# Editing a minibinder against a Fur family regulator

The target was a Fur family transcriptional regulator from Dyadobacter sp. 50-39.

Target sequence: MIQMIPTEISRTPVNAAQSVLVGKLRAYCHANNLRRHPKREMIVETLQSLAQGATADHLWELIYQRGPKISFAGLYYSLNWLIAAGFVEKQGQGKQMTVYRARL

Starting binder: DEEEEFEREAIETLKIQIRQGEEMEMKRFVKKIVKRASPKVVLKMLKAGLKEVDKLIASKKTSKKQKKSYKKMKKFLKKQYKKVKKKLQ

All structures and changes in binding described here came from a computer's assessment of predicted interfaces, not from measurement.

## 1. E9I and R36V

In the binder's first helix, E9 lay against target A73, G74 and Y77; in its second, R36 grazed target W60. The variant ranked far worse than the starting design, which remained the running best. It could not be placed reliably on the target. Branched, nonpolar isoleucine may have fitted poorly where a flexible glutamate had been, though R36V could also have contributed.

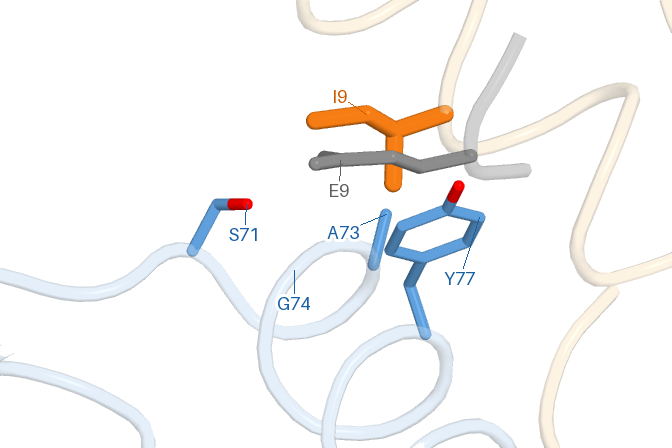
E9I is shown with the old side chain in gray, the new in orange, and target S71, A73, G74 and Y77 in blue. Dashes in these pictures mark polar contacts in a single prediction; only those that persist from model to model count as bonds in the text.

## 2. R8Y, Q17T, E22A and M24P

Binder R8 hydrogen-bonded to target Y77, Q17 brushed target Y76, loop residue E22 formed a salt bridge with target K90, and M24, in helix 2, rested on target K95. These edits were predicted to diminish binding and were dropped.

Y8 stayed against target Y77, T17 and A22 had no lasting contact, and P24 only skimmed target G94. Binder E25 traded its hydrogen bond to target Y76 for the K90 bridge, while binder F29 left target F72. Removing the loop's charge may thus have disturbed neighboring contacts.

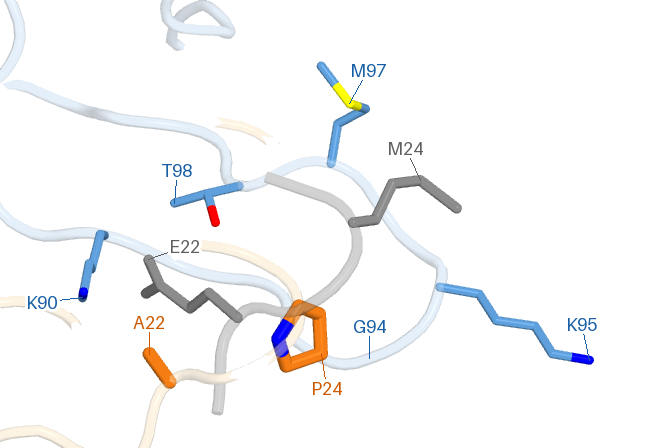
M24P and E22A appear with target K90, G94, K95, M97 and T98.

## 3. F6W, E12I, E22T and E25P

Binder F6 touched target S71 and A73, E12 met target Y77, E22 paired with target K90, and E25 hydrogen-bonded to target Y76. Scoring far below the running best, the variant was discarded. No dependable binding arrangement emerged. Proline could not have kept E25's side-chain hydrogen bond, one of several possible causes.

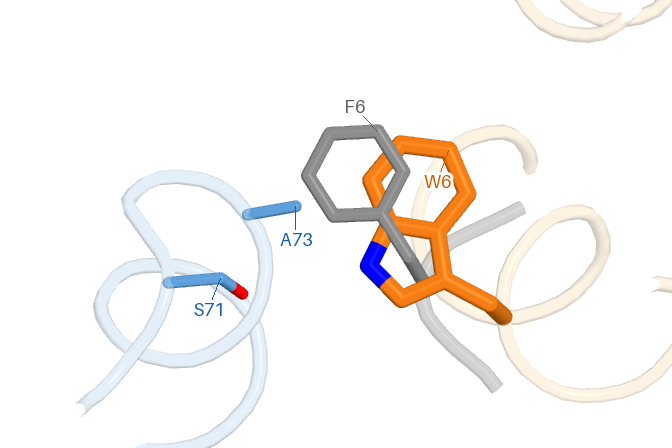
F6W is overlaid on the earlier design's pose beside target S71 and A73.

## 4. R8H and V41I

Binder R8 hydrogen-bonded to target Y77, while V41, in helix 3, had no persistent target contact. The pair was predicted to boost binding, and the variant became the running best. H8 kept the hydrogen bond and also lay against the tyrosine; I41 stayed off the interface. A compact polar ring plausibly suited this aromatic neighbor, but an effect of I41 on the binder's fold could not be excluded.

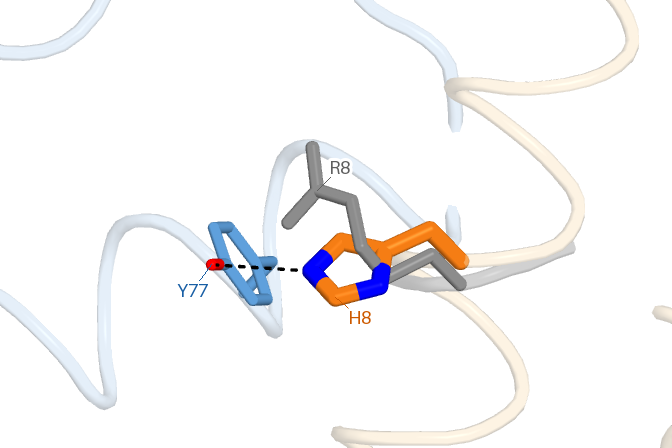
R8H is shown beside target Y77.

## 5. Q17Y and E25L

Both binder residues met target Y76, Q17 lightly and E25 through packing and a hydrogen bond. The edits were predicted to be very harmful and were not kept. The binder's placement became uncertain. Leucine's side chain cannot accept a hydrogen bond, which may have mattered, as may the added bulk at position 17.

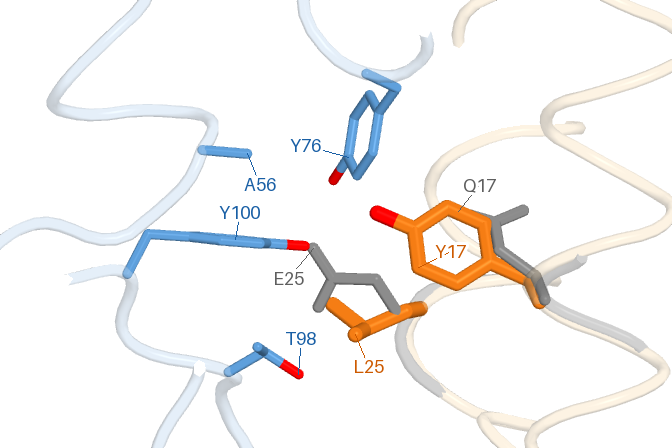
E25L and Q17Y appear with target A56, Y76, T98 and Y100.

## 6. E7V, E9D, T13S and I16L

Along binder helix 1, E7 had no regular target partner, E9 touched target A73, G74 and Y77, T13 met target Y76, and I16 met target N80. The variant greatly underperformed the running best in silico and was set aside.

D9 and L16 kept the same partners, but S13 hydrogen-bonded to the backbone of target Y77 instead of resting on Y76. Binder H8 lost its hydrogen bond, and binder I33 reached target A73. Losing threonine's methyl group may have loosened the fit against the tyrosines.

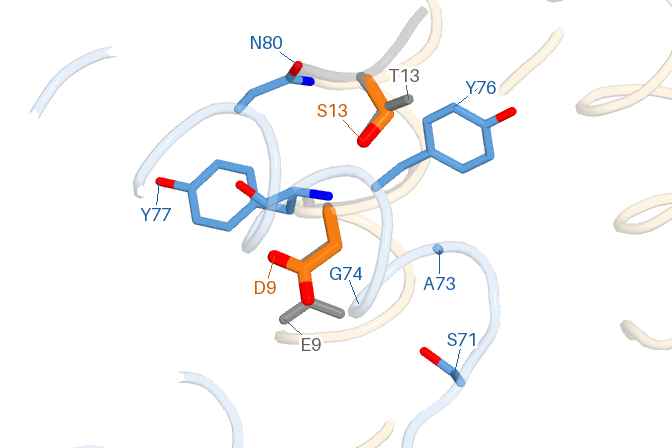
E9D and T13S are drawn with target residues including A73, G74, Y76 and Y77.

## 7. T13M and K32H

Binder T13 leaned on target Y76; K32, in helix 2, formed a salt bridge with target D57 and lay along target F72. The variant ranked far worse, leaving the running best unchanged. M13 reached target Y76 and N80, and H32 kept the F72 contact without the bridge. Binder H8 also left target Y77, and binder E9 left target G74. Short, mostly neutral histidine probably replaced lysine poorly, and methionine may have nudged helix 1 aside.

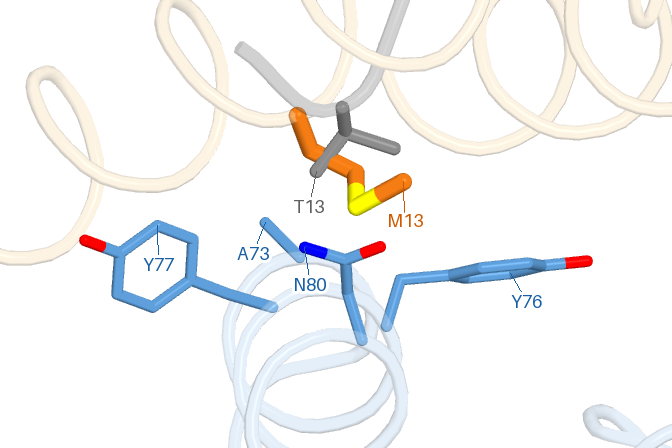
T13M is shown among target A73, Y76, Y77 and N80.

## 8. T13F, Q20W, R28K and K32N

Binder T13 touched target Y76, Q20 hydrogen-bonded to target K90, R28 grazed target M97, and K32 engaged target D57 and F72. This set was predicted to diminish binding sharply and was rejected. Without a trustworthy pose, new contacts could not be read. Crowding by the large rings and loss of the charge at position 32 were both plausible causes.

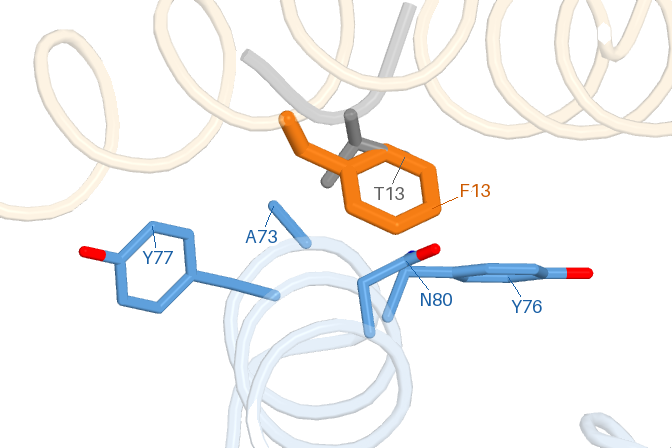
T13F appears with target A73, Y76, Y77 and N80.

## 9. F6H, H8V, E22D and E25M

Binder F6 covered target S71 and A73, while H8, E22 and E25 made polar contacts with target Y77, K90 and Y76, respectively. The variant scored far below the running best and went no further. Its position on the target was unresolved. Valine and methionine probably could not sustain the earlier hydrogen bonds, but no edit was isolated.

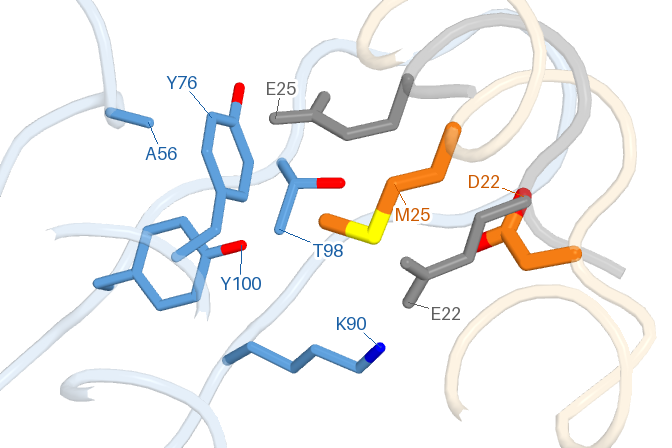
E25M and E22D are shown with target A56, Y76, K90, T98 and Y100.

## 10. T13A and Q20E

Binder T13 sat against target Y76, and Q20 hydrogen-bonded to target K90. Predicted to be strongly harmful, the edits were dropped. A13 still touched target Y76, E20 formed a salt bridge with target K90, and binder I33 reached target A73, but binder H8 lost contact with target Y77. Alanine may have filled too little space, or E20 may have crowded negative charge near binder E22 and E25. A new salt bridge did not guarantee a better prediction.

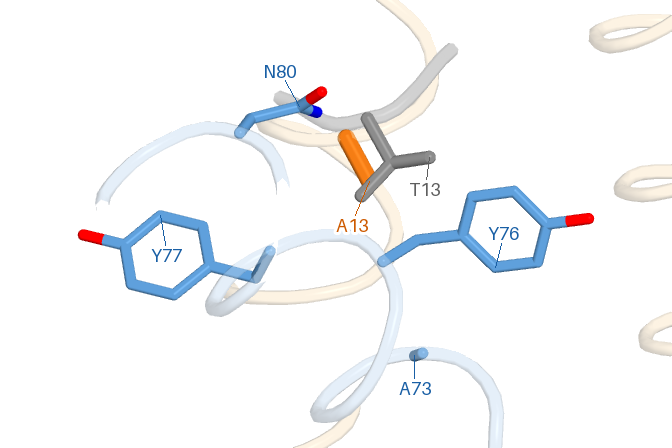
T13A is drawn beside target A73, Y76, Y77 and N80.

## 11. A10V and F29L

Binder A10 lightly touched target A73, while F29, in helix 2, nestled among target F72, A73 and Y76. The variant ranked far worse than the running best and was discarded. No convincing complex was predicted. Leucine may have lacked the broad face this aromatic patch needed, or valine may have crowded target A73.

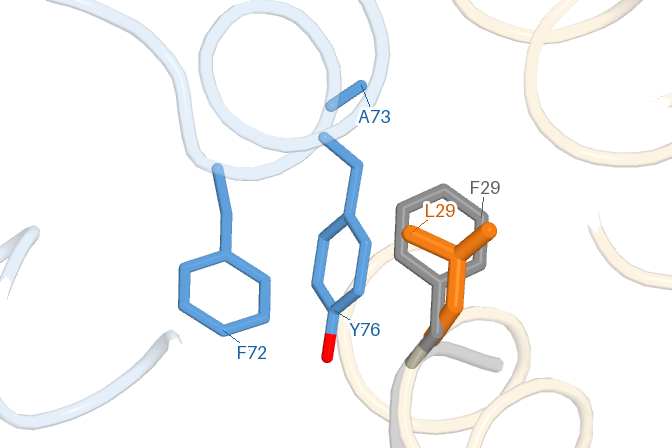
F29L appears with target F72, A73 and Y76.

## 12. T13V and M24Y

Binder T13 contacted target Y76, and M24 contacted target K95. The variant outperformed the running best in silico and replaced it.

V13 touched both target Y76 and Y77. Y24 spread along target loop residues K95, Q96 and M97, and its backbone hydrogen-bonded to that of target G94. Valine keeps threonine's branched shape but swaps its hydroxyl for a methyl, which probably suited the tyrosine rings, while Y24 offered the loop a broader surface. Either or both may have outweighed the loss of binder H8's hydrogen bond and binder E9's contact with target G74.

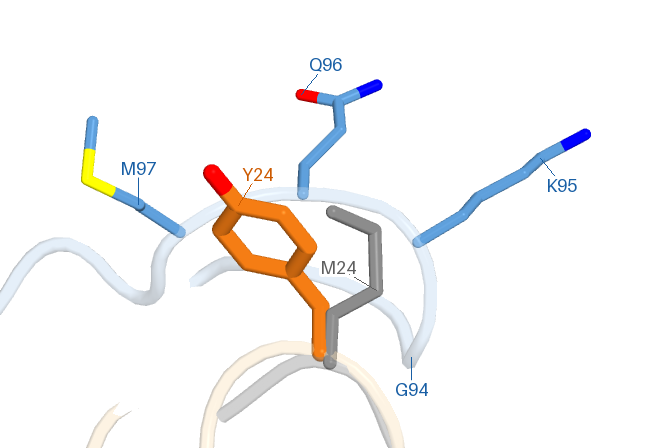
M24Y is shown alongside target G94, K95, Q96 and M97.

## 13. E9I and K32R

Binder E9 lay against target A73 and Y77, and K32 engaged target D57 and F72. The pair was predicted to diminish binding greatly and was not retained. As in the first variant, which also carried E9I, no reliable pose was found. That repetition cast suspicion on isoleucine without clearing arginine.

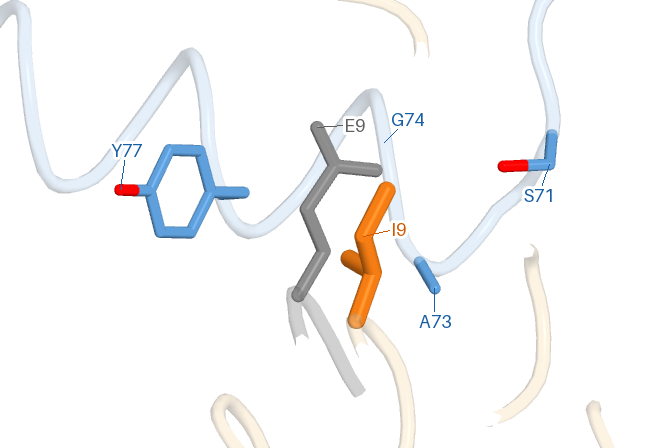
E9I is drawn with target S71, A73, G74 and Y77.

## 14. E25D and K32R

Binder E25 lay against target Y76 and hydrogen-bonded to it and to the backbone of target T98; K32 met target D57 and F72. The variant scored far below the running best, which stayed in place.

D25 bonded to target T98 and touched M97 but lost Y76. R32 kept the salt bridge but lost target F72. The binder shifted: its F6 left target S71 and A73, its E9 traded target Y77 for backbone atoms of F72 and A73, and its V13 reached target F72. Both edits preserved charge, so length and shape apparently mattered too.

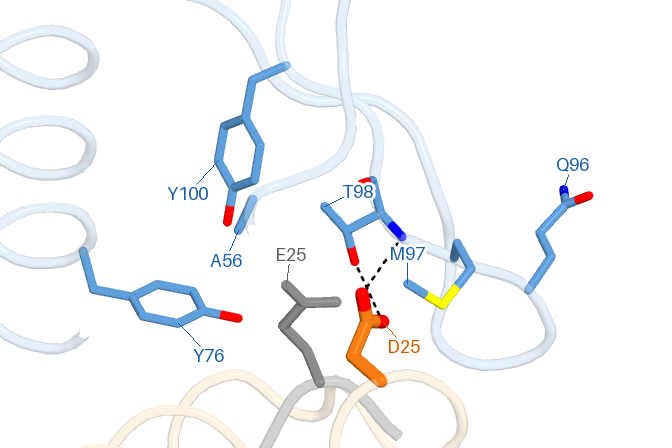
E25D appears with target residues including Y76, M97 and T98.

## 15. V42T, V53A, K72E and K87L

Binder V42 and V53, in helix 3, and K72 and K87, in helix 4, had no sustained target contact. The edits were predicted to be helpful, and all were carried forward. Only binder E72 reached the target, brushing its K95. Binder E23 gained a backbone hydrogen bond with target G94, and binder E25 settled against target T98. Reversing the charge near a target lysine may have helped, but such a faint contact did not fully explain the result.

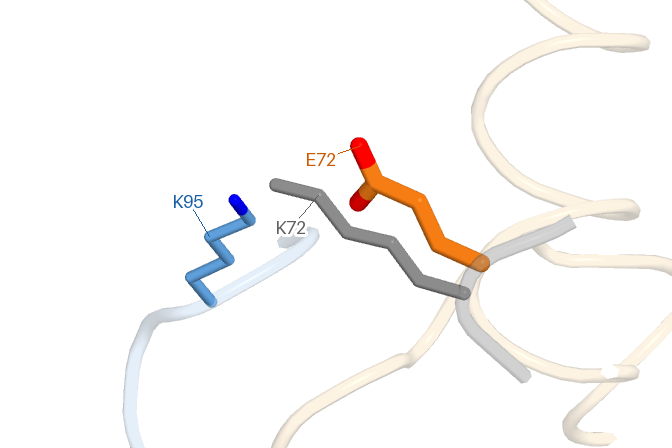
The binder's K72E edit is shown with target K95.

## 16. E12Q and G21D

Binder E12 rested on target Y77, and loop residue G21 skimmed target G94. The variant ranked worse than the running best and was set aside. Q12 hydrogen-bonded to target Y77, and D21 made a backbone hydrogen bond with target G94. However, the binder shifted much as in variant 14, pulling its F6 off target S71 and A73 and its E9 off target Y77. The new bonds apparently did not compensate.

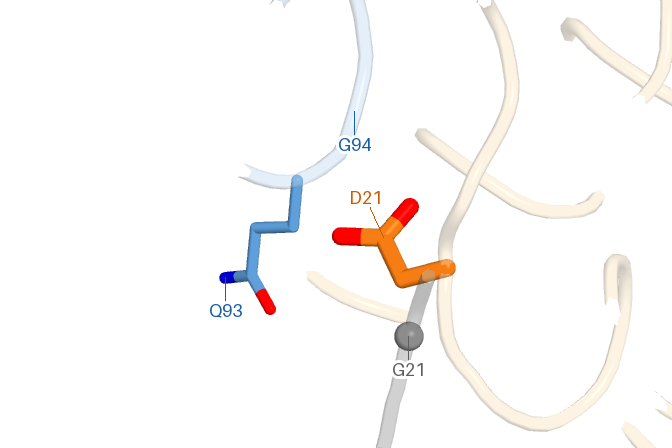
G21D appears beside target Q93 and G94.

## 17. I16T, Y24M, T42V and E72K

Binder I16 touched target N80, Y24 lay along target G94 to M97, T42 had no stable target partner, and E72 grazed target K95. The variant underperformed the running best in silico and was not kept.

T16 scarcely reached target N80, M24 retained only target K95, and binder V42 and K72 made no lasting contact. The binder's E23 and E25 contacts gained in variant 15 disappeared, although its R28 reached target M97. A reduced hold on the target loop was a likely cause, but I16T could have contributed.

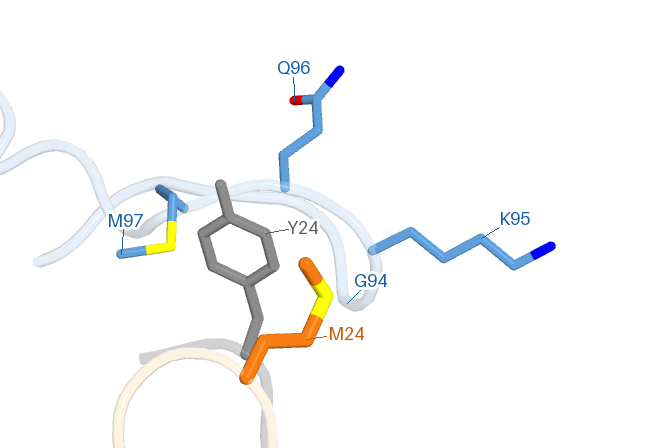
Y24M is shown with target G94, K95, Q96 and M97.

## The best design and what the target wants

Variant 15 was the best overall and ranked far better than the start, with a confidently predicted interface. It carried R8H, T13V, M24Y, V41I, V42T, V53A, K72E and K87L.

Final binder: DEEEEFEHEAIEVLKIQIRQGEEYEMKRFVKKIVKRASPKITLKMLKAGLKEADKLIASKKTSKKQKKSYKEMKKFLKKQYKKVKKLLQ

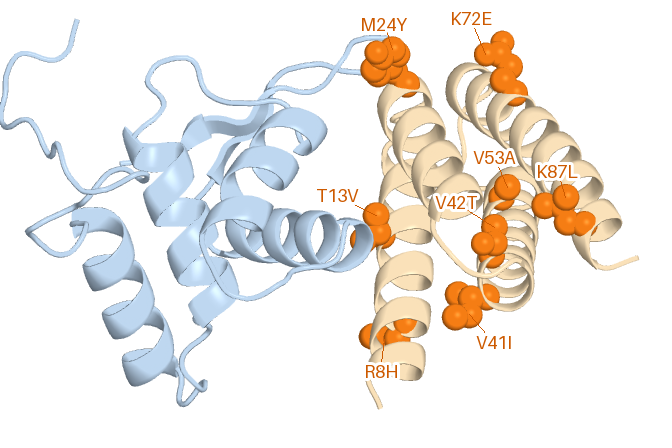
The final complex is shown with the target in pale blue, the binder in pale orange, and side chains that differ from the start as orange spheres.

The predictions favored a binder whose first two helices fitted closely around target F72, A73, Y76 and Y77. This meant phenylalanines at binder positions 6 and 29, glutamates at 9 and 12, a small branched valine at 13, and isoleucine at 16 against target N80. At position 24, they favored a broad aromatic side chain along the target's G94 to M97 loop, supported by backbone hydrogen bonds from binder E23 and Y24.

Around this patch, they favored polar side chains with suitable reach: binder Q20 and E22 for target K90, binder E25 for target Y76 and T98, and binder R28 and K32 for target D57, with K32 also lying along target F72.

They disfavored variants that shrank or enlarged position 13, replaced E9, E22, E25, F29 or K32 even with similar residues, or pulled F6 off the target. Because edits always came in groups, each preference remained an inference, but added hydrogen bonds or salt bridges repeatedly failed to make up for disturbed packing.